# Shaping a minibinder for a tRNA modification protein

Our target is the tRNA uridine 5-carboxymethylaminomethyl modification enzyme C-terminal subdomain domain-containing protein from Candidatus Acetothermia bacterium.

Target sequence: MRSEAEIEAKYAGYLAQQERAIKRLRRLEELAIPKDIDYTMFSSLSVEGRELLSRVRPRSFGQATRIPGVSQADLSMFAIYLRR

Starting minibinder: GPGPAFFRKVSRIFSLVRREVERIVAQGPLTEEEIRRNAERAGREIAERMDVNAEIVRRALVEALRLGSPPIEVQVDLAQELVELAEARAAAQ

Backbone model:
Amino acid sequence: MRSEAEIEAKYAGYLAQQERAIKRLRRLEELAIPKDIDYTMFSSLSVEGRELLSRVRPRSFGQATRIPGVSQADLSMFAIYLRR
Amino acid sequence: GPGPAFFRKVSRIFSLVRREVERIVAQGPLTEEEIRRNAERAGREIAERMDVNAEIVRRALVEALRLGSPPIEVQVDLAQELVELAEARAAAQ
């Protein structure tokens, strides 16, 4: 017979991780992008990524993630910069 | 600093992480011990294949397995840790 404490401990760890991920997702989506950001300075972005971001000029990271053609590699680099 | 090739490598690492997480979670819910064992095994395999730090990949796998999927936050965390390691090594020289 498994103890209720063992079941609760396993489930609590899972729920805590989900809550942290949800909080990070909300923070990440809400990261503001400066209005005057100069995408030509981002040599780490692909040429296509820089062009798309410059054209659309999203105001938040969440908006950037929804631009077709902006890769996950571009988004991860961009998020690192924005989390400053 | 890291350029586009570095972040393309990070994206390939994350694709491998995602594939492993999908395969593992298809077998059903995981205990913490199962998560750690799978993350250690898959982490070493991916790290050897991609020539990157195994502990960083293992941590990404643990987080993704606990969530049941690898969201973009896990990819960003993986990328951040690899960037920080590269920067720390450059500063030590």

Every structure and every effect on binding here is computed rather than measured.

## The binder's first loop and the helices beyond it

With Pro29→Glu introduced, the binder's predicted affinity rises. The starting design has no reliable placement on the target, and the new loop glutamate finds no lasting partner, so contacts don't explain the gain. This variant becomes our working design.

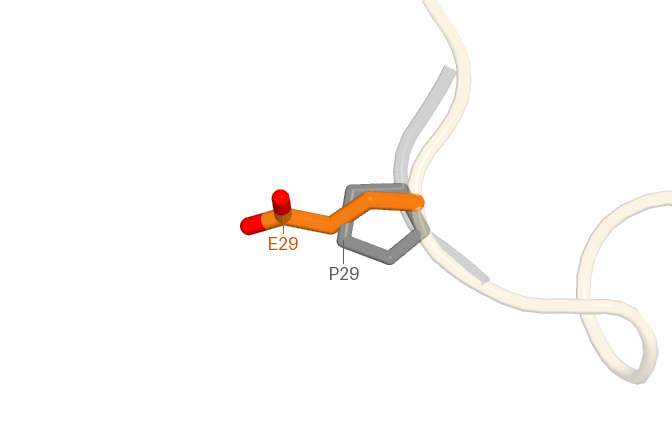
Pro29→Glu, with the old binder laid onto the new pose, the old side chain gray and the new one orange; target residues, blue elsewhere, are too distant to draw. Here and below, any dashes link polar atoms that lie close in one sampled model; only those that persist from model to model count as bonds in the text.

In our computational screen, Arg66→Trp + Val76→Gln is predicted to weaken binding sharply. Binder Arg66 lies against target Tyr14 and Gln17, hydrogen-bonding to the latter, while Val76 nestles among target Leu28, Ser76 and Ala79. The variant cannot be placed reliably. A polar amide may suit Val76's largely nonpolar surroundings poorly, but either substitution could be responsible, and we keep neither.

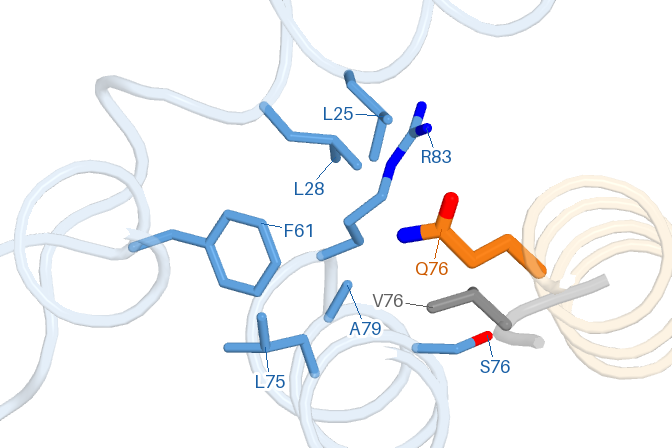
Val76→Gln near target Leu28, Ser76 and Ala79.

The Glu32→Thr + Glu87→Ala pair greatly reduces modelled affinity. In the working design, Glu32 on helix 2 grazes target Lys10 and Tyr14, and Glu87 on helix 4 forms a salt bridge with target Arg84. Without these acids, the pose becomes uncertain, perhaps through lost charge attraction. Both glutamates stay.

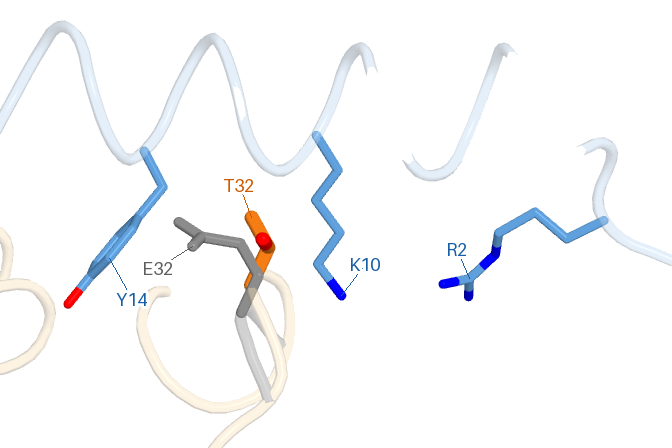
Glu32→Thr with target Arg2, Lys10 and Tyr14.

With Arg36→Trp + Arg66→Val introduced, expected affinity falls steeply. Binder Arg36 has no regular partner, whereas valine cannot reproduce Arg66's side-chain hydrogen bond to target Gln17. No dependable complex emerges, so we cannot apportion the damage, and we discard both.

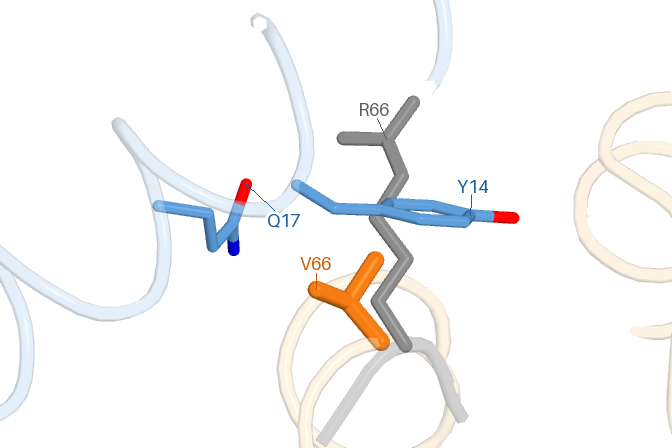
Arg66→Val, laid onto the earlier design's pose, beside target Tyr14 and Gln17.

## Helix 4 and the surface around target Leu28

Phe7→Asn + Glu73→Phe is predicted to strengthen binding greatly. On binder helix 1, Phe7 spreads across target Ser44, Leu45, Ser46, Ala73, Asp74 and Met77; asparagine instead hydrogen-bonds to the Ser44 backbone. On helix 4, Phe73 inherits the glutamate's target neighbours, Ala21, Arg24 and Leu25. A ring plausibly suits two nonpolar side chains and the hydrocarbon stem of an arginine.

Other contacts shift too. Binder Ile72 moves from target Gln72 to Leu28, Asp77 gains a salt bridge with target Arg83, and Arg66 gains a backbone hydrogen bond with target Gln17. Binder Pro2 and Gln75 lose hydrogen bonds to target Ser44 and Gln72, respectively. The credit belongs to the pair, and we carry both forward.

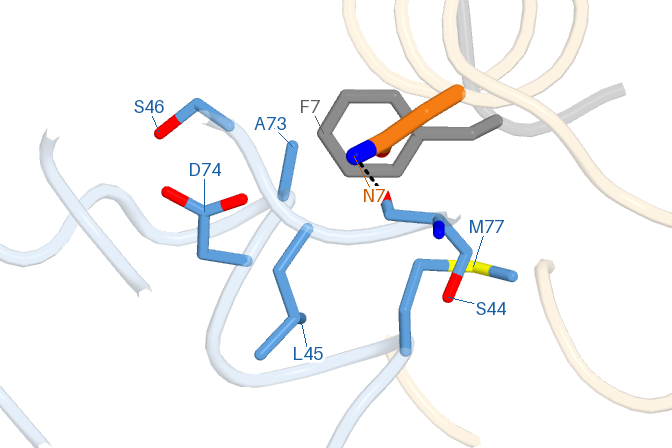
Phe7→Asn among target Ser44, Asp74 and Met77.

The Glu29→Arg + Ile72→Met pair is about neutral for computed affinity. Binder Glu29 by now has a salt bridge to target Lys10, which arginine trades for a faint touch on Tyr14. Methionine keeps target Leu28 and also reaches Leu75, so another flexible hydrophobe seems acceptable here. The working design stands.

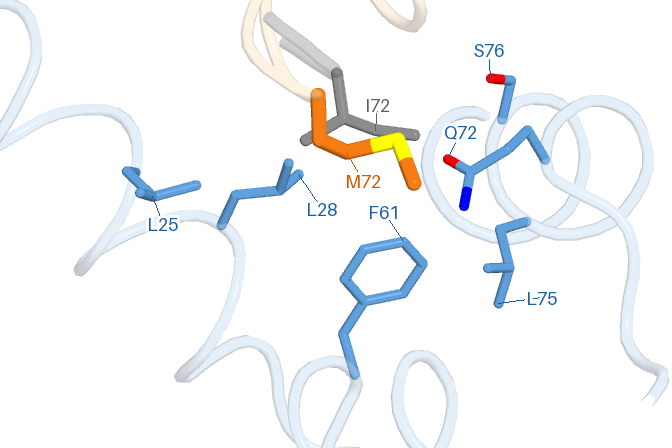
Ile72→Met near target Leu28, Phe61 and Leu75.

With Ile72→Asn alone, predicted affinity drops sharply. Isoleucine rests against target Leu28, while asparagine only skims target Leu28 and Gln72. Because this substitution comes by itself, we can reasonably infer that the position needs nonpolar contact. Isoleucine stays.

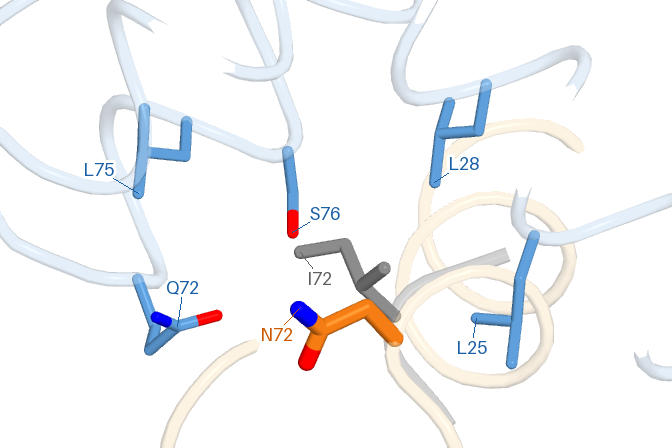
Ile72→Asn near target Leu28 and Gln72.

Val76→Tyr is predicted to weaken binding severely. Valine sits against target Ser76 and Ala79. Tyrosine reaches target Leu28, Phe61, Leu75 and Ser76 and hydrogen-bonds to Gln72, while binder Leu67 and Val83 gain contacts with target Gln18 and Ile80. However, binder Ile72 slips from Leu28 to Gln72, and Arg66 loses its backbone hydrogen bond with target Gln17. The large ring may be displacing its neighbour, so touching more residues need not mean fitting better. We keep valine.

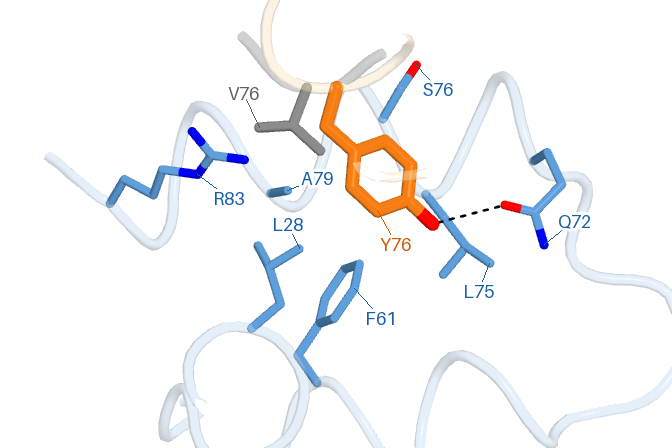
Val76→Tyr among target Leu28, Phe61, Gln72 and Leu75.

## The binder's amino terminus, beside target Ser44 and Met77

The Phe6→Met + Arg89→Glu pair enhances modelled affinity. Binder Phe6 has no consistent partner, but methionine settles against target Met77, perhaps because its flexible chain adapts where a ring cannot. Binder Pro2 also meets target Ser44, and Ile72 meets target Gln72. Binder position 89 makes no lasting contact either way, though its charge reversal could still contribute. Both join the working design.

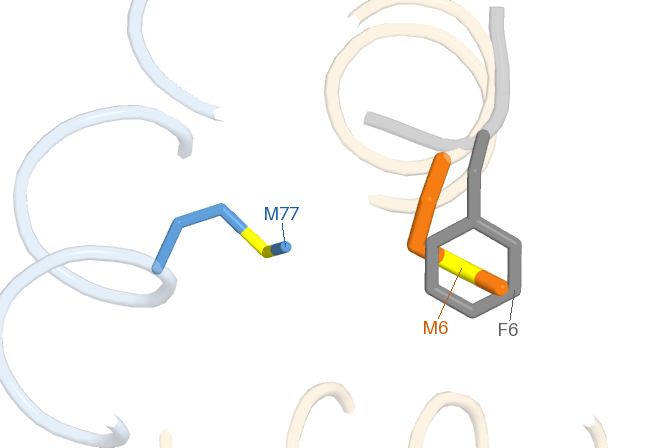
Phe6→Met beside target Met77.

With Asn7→Pro + Gln80→Glu introduced, computed affinity falls a long way. Binder Asn7 now hydrogen-bonds to both target Asp74 and the Ser44 backbone. Proline still touches target Ser44 and Met77, but it cannot donate those bonds and may distort helix 1. Binder Pro2, Met6 and Ile72 lose their newly gained contacts. Glu80 stays against target Ile80 and adds a salt bridge to Arg83, making proline the likelier culprit, although it isn't tested alone. We drop both.

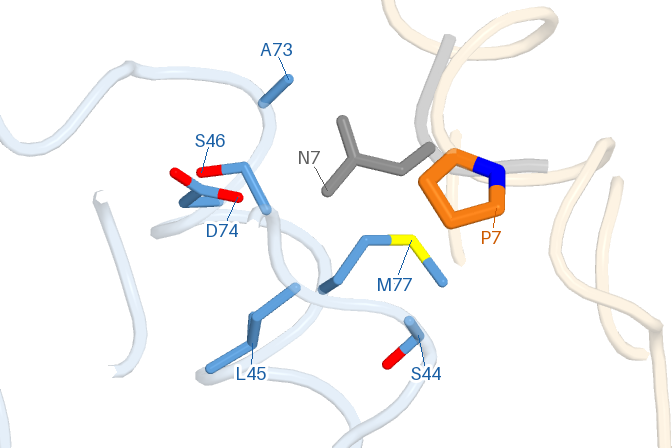
Asn7→Pro with target Ser44, Asp74 and Met77.

In our screen, Gly1→Ser + Pro70→Phe is predicted to strengthen binding. Unlike glycine, the serine brushes target Ser43 and Ser44, while binder loop position 70 has no stable contact before or after. Binder Val76 regains target Leu28, as Leu67 leaves target Ala21 and Ile72 leaves target Gln72. These shifts offer no clear explanation, but both substitutions go forward.

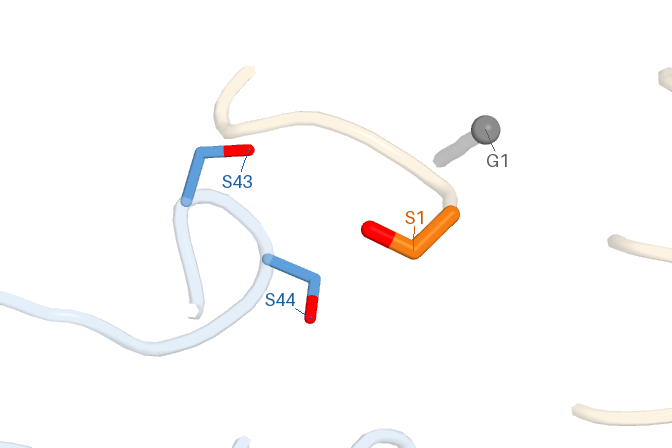
Gly1→Ser beside target Ser43 and Ser44.

The Pro2→His + Arg66→Glu pair is roughly neutral for expected affinity. Binder Pro2 lies against target Ser44 and Met77 and shares a backbone hydrogen bond with Ser44; histidine holds none of this. Glu66 gives up the backbone hydrogen bond with target Gln17 and only grazes it. Apparently these contacts are dispensable in this design, despite the earlier setbacks involving Arg66. We adopt neither substitution.

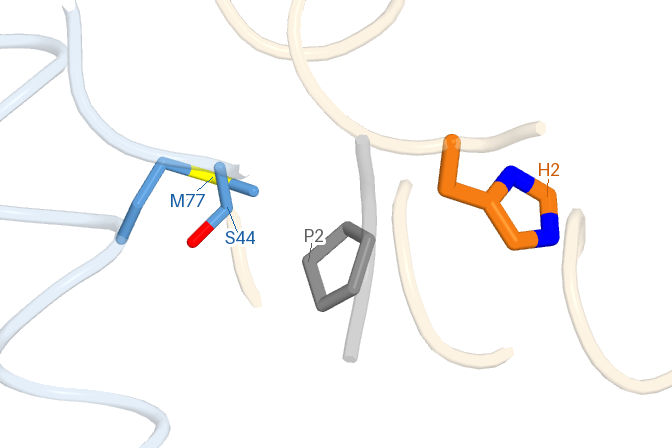
Pro2→His with target Ser44 and Met77.

## The target's Gln72 helix and the interface rim

With Ile72→Phe + Gln75→Thr introduced, predicted affinity falls. Binder Ile72 now contacts target Leu28 and Phe61, whereas phenylalanine lies against target Thr65, Gln72 and Leu75. Threonine keeps the glutamine's contact with target Gln72 and adds a hydrogen bond to Ser76. Farther away, binder Met6, Val83 and Glu87 lose target Met77, Ile80 and Arg84, respectively. The bulkier ring may shift how the binder sits, though threonine could share the blame. Neither is kept.

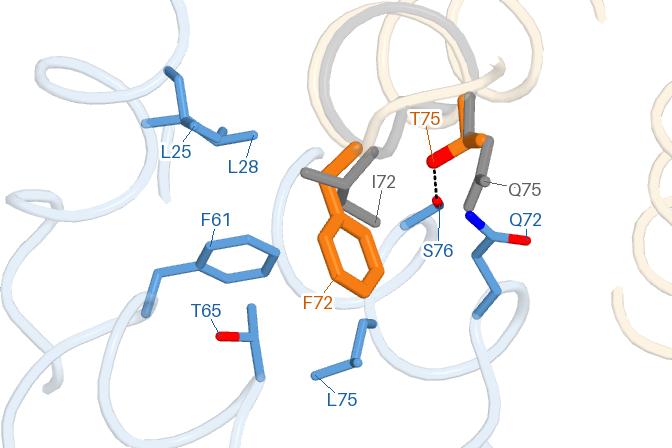
Ile72→Phe + Gln75→Thr among target Leu28, Phe61, Thr65, Gln72 and Ser76.

Arg18→Glu is predicted to leave binding essentially unchanged. On binder helix 1, arginine's hydrogen bond to target Gln72 gives way to a glancing contact. That bond probably adds little, perhaps because water can replace it. We stay with arginine.

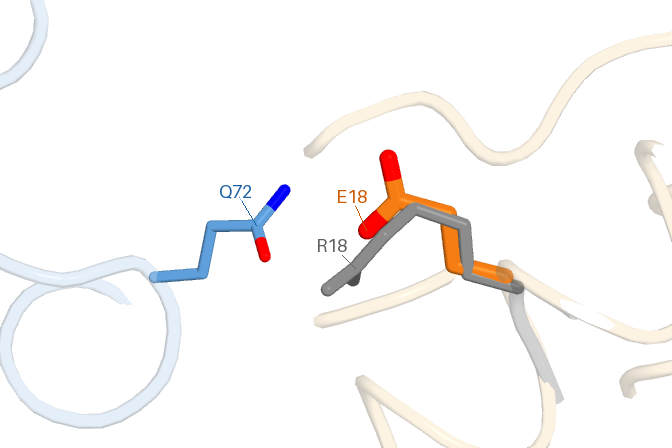
Arg18→Glu beside target Gln72.

The Pro4→Gln + Glu87→Thr pair makes little difference to modelled affinity. Binder Pro4 skims target Ser43, and glutamine extends that light touch to Leu45, Val47 and Arg50. Threonine loses the salt bridge with target Arg84, suggesting that this design can manage without it. The working design is unchanged.

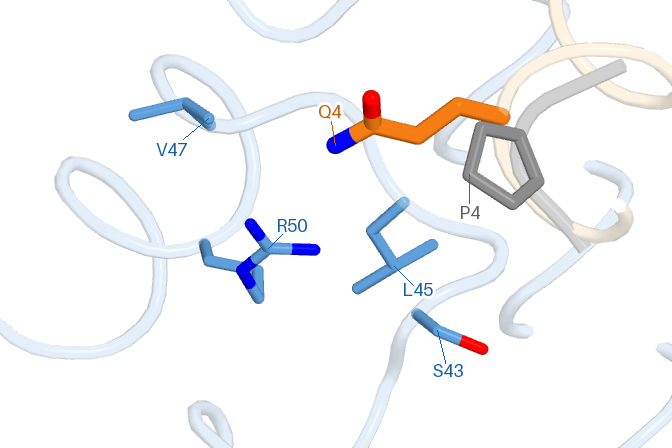
Pro4→Gln near target Ser43, Leu45, Val47 and Arg50.

With Glu63→Asp + Ile72→Val introduced, computed affinity holds steady. Each binder side chain loses a carbon but keeps its role: aspartate still pairs with target Arg24, and valine still meets target Leu28 and Phe61. Preserved chemistry probably explains the tolerance. Neither is carried forward.

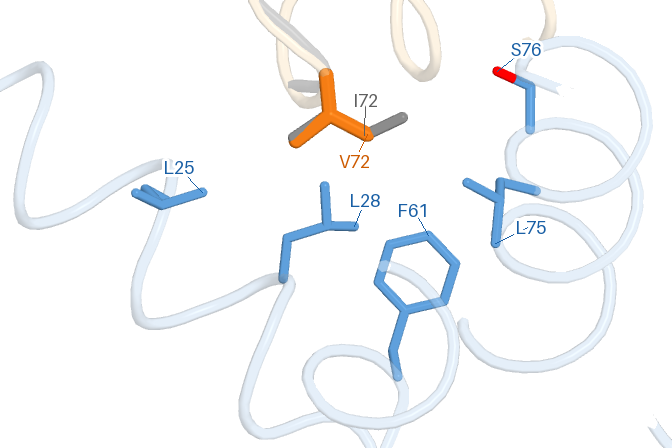
Ile72→Val beside target Leu28 and Phe61.

Asn38→His + Val83→Leu is predicted to leave binding about where it is. Binder position 38 has no regular partner with either residue. Leucine, like valine, covers target Met77 and Ile80, although binder Met6 loses its own contact with Met77. The extra bulk seems to buy nothing, and we keep neither.

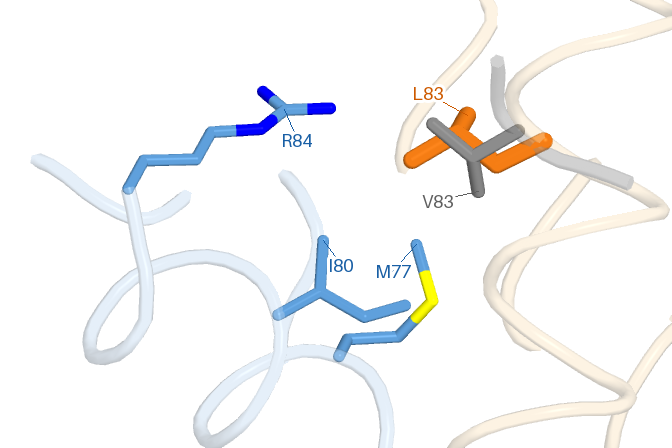
Val83→Leu with target Met77, Ile80 and Arg84.

## The whole interface

The best design, predicted to bind far better than the start and with a confidently modelled interface, carries Gly1→Ser + Phe6→Met + Phe7→Asn + Pro29→Glu + Pro70→Phe + Glu73→Phe + Arg89→Glu.

Final sequence: SPGPAMNRKVSRIFSLVRREVERIVAQGELTEEEIRRNAERAGREIAERMDVNAEIVRRALVEALRLGSFPIFVQVDLAQELVELAEAEAAAQ

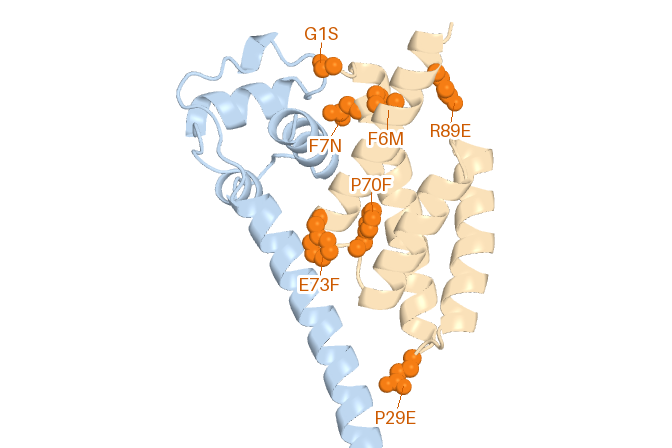
The final complex, with the target pale blue, the binder pale orange and side chains that differ from the start as orange spheres.

So what does this target want? The predictions favor a hydrophobic face on binder helix 4. That means a moderately sized nonpolar residue at 72 against target Leu28 and Phe61, and a compact valine at 76 against target Leu28, Ser76 and Ala79. Binder Phe73 covers target Ala21, Arg24 and Leu25, while valine or leucine at 83 covers target Met77 and Ile80. Alongside, binder acids at 63 and 77 meet target Arg24, with Asp77 also reaching target Arg83.

On binder helix 1, the favored design has Asn7 hydrogen-bonding to target Ser44 and Asp74, Met6 against target Met77, and Val10 and Phe14 over target Ala73. Remember that Met6, Asn7 and Phe73 each arrive as half of a pair, and that Val10, Phe14 and Asp77 are never varied.

The predictions are more forgiving of losing the polar contacts at binder positions 18, 66 and 87 once the rest is in place. They argue most directly against asparagine at 72 and tyrosine at 76, and, from paired substitutions only, against phenylalanine at 72, glutamine at 76 and proline at 7.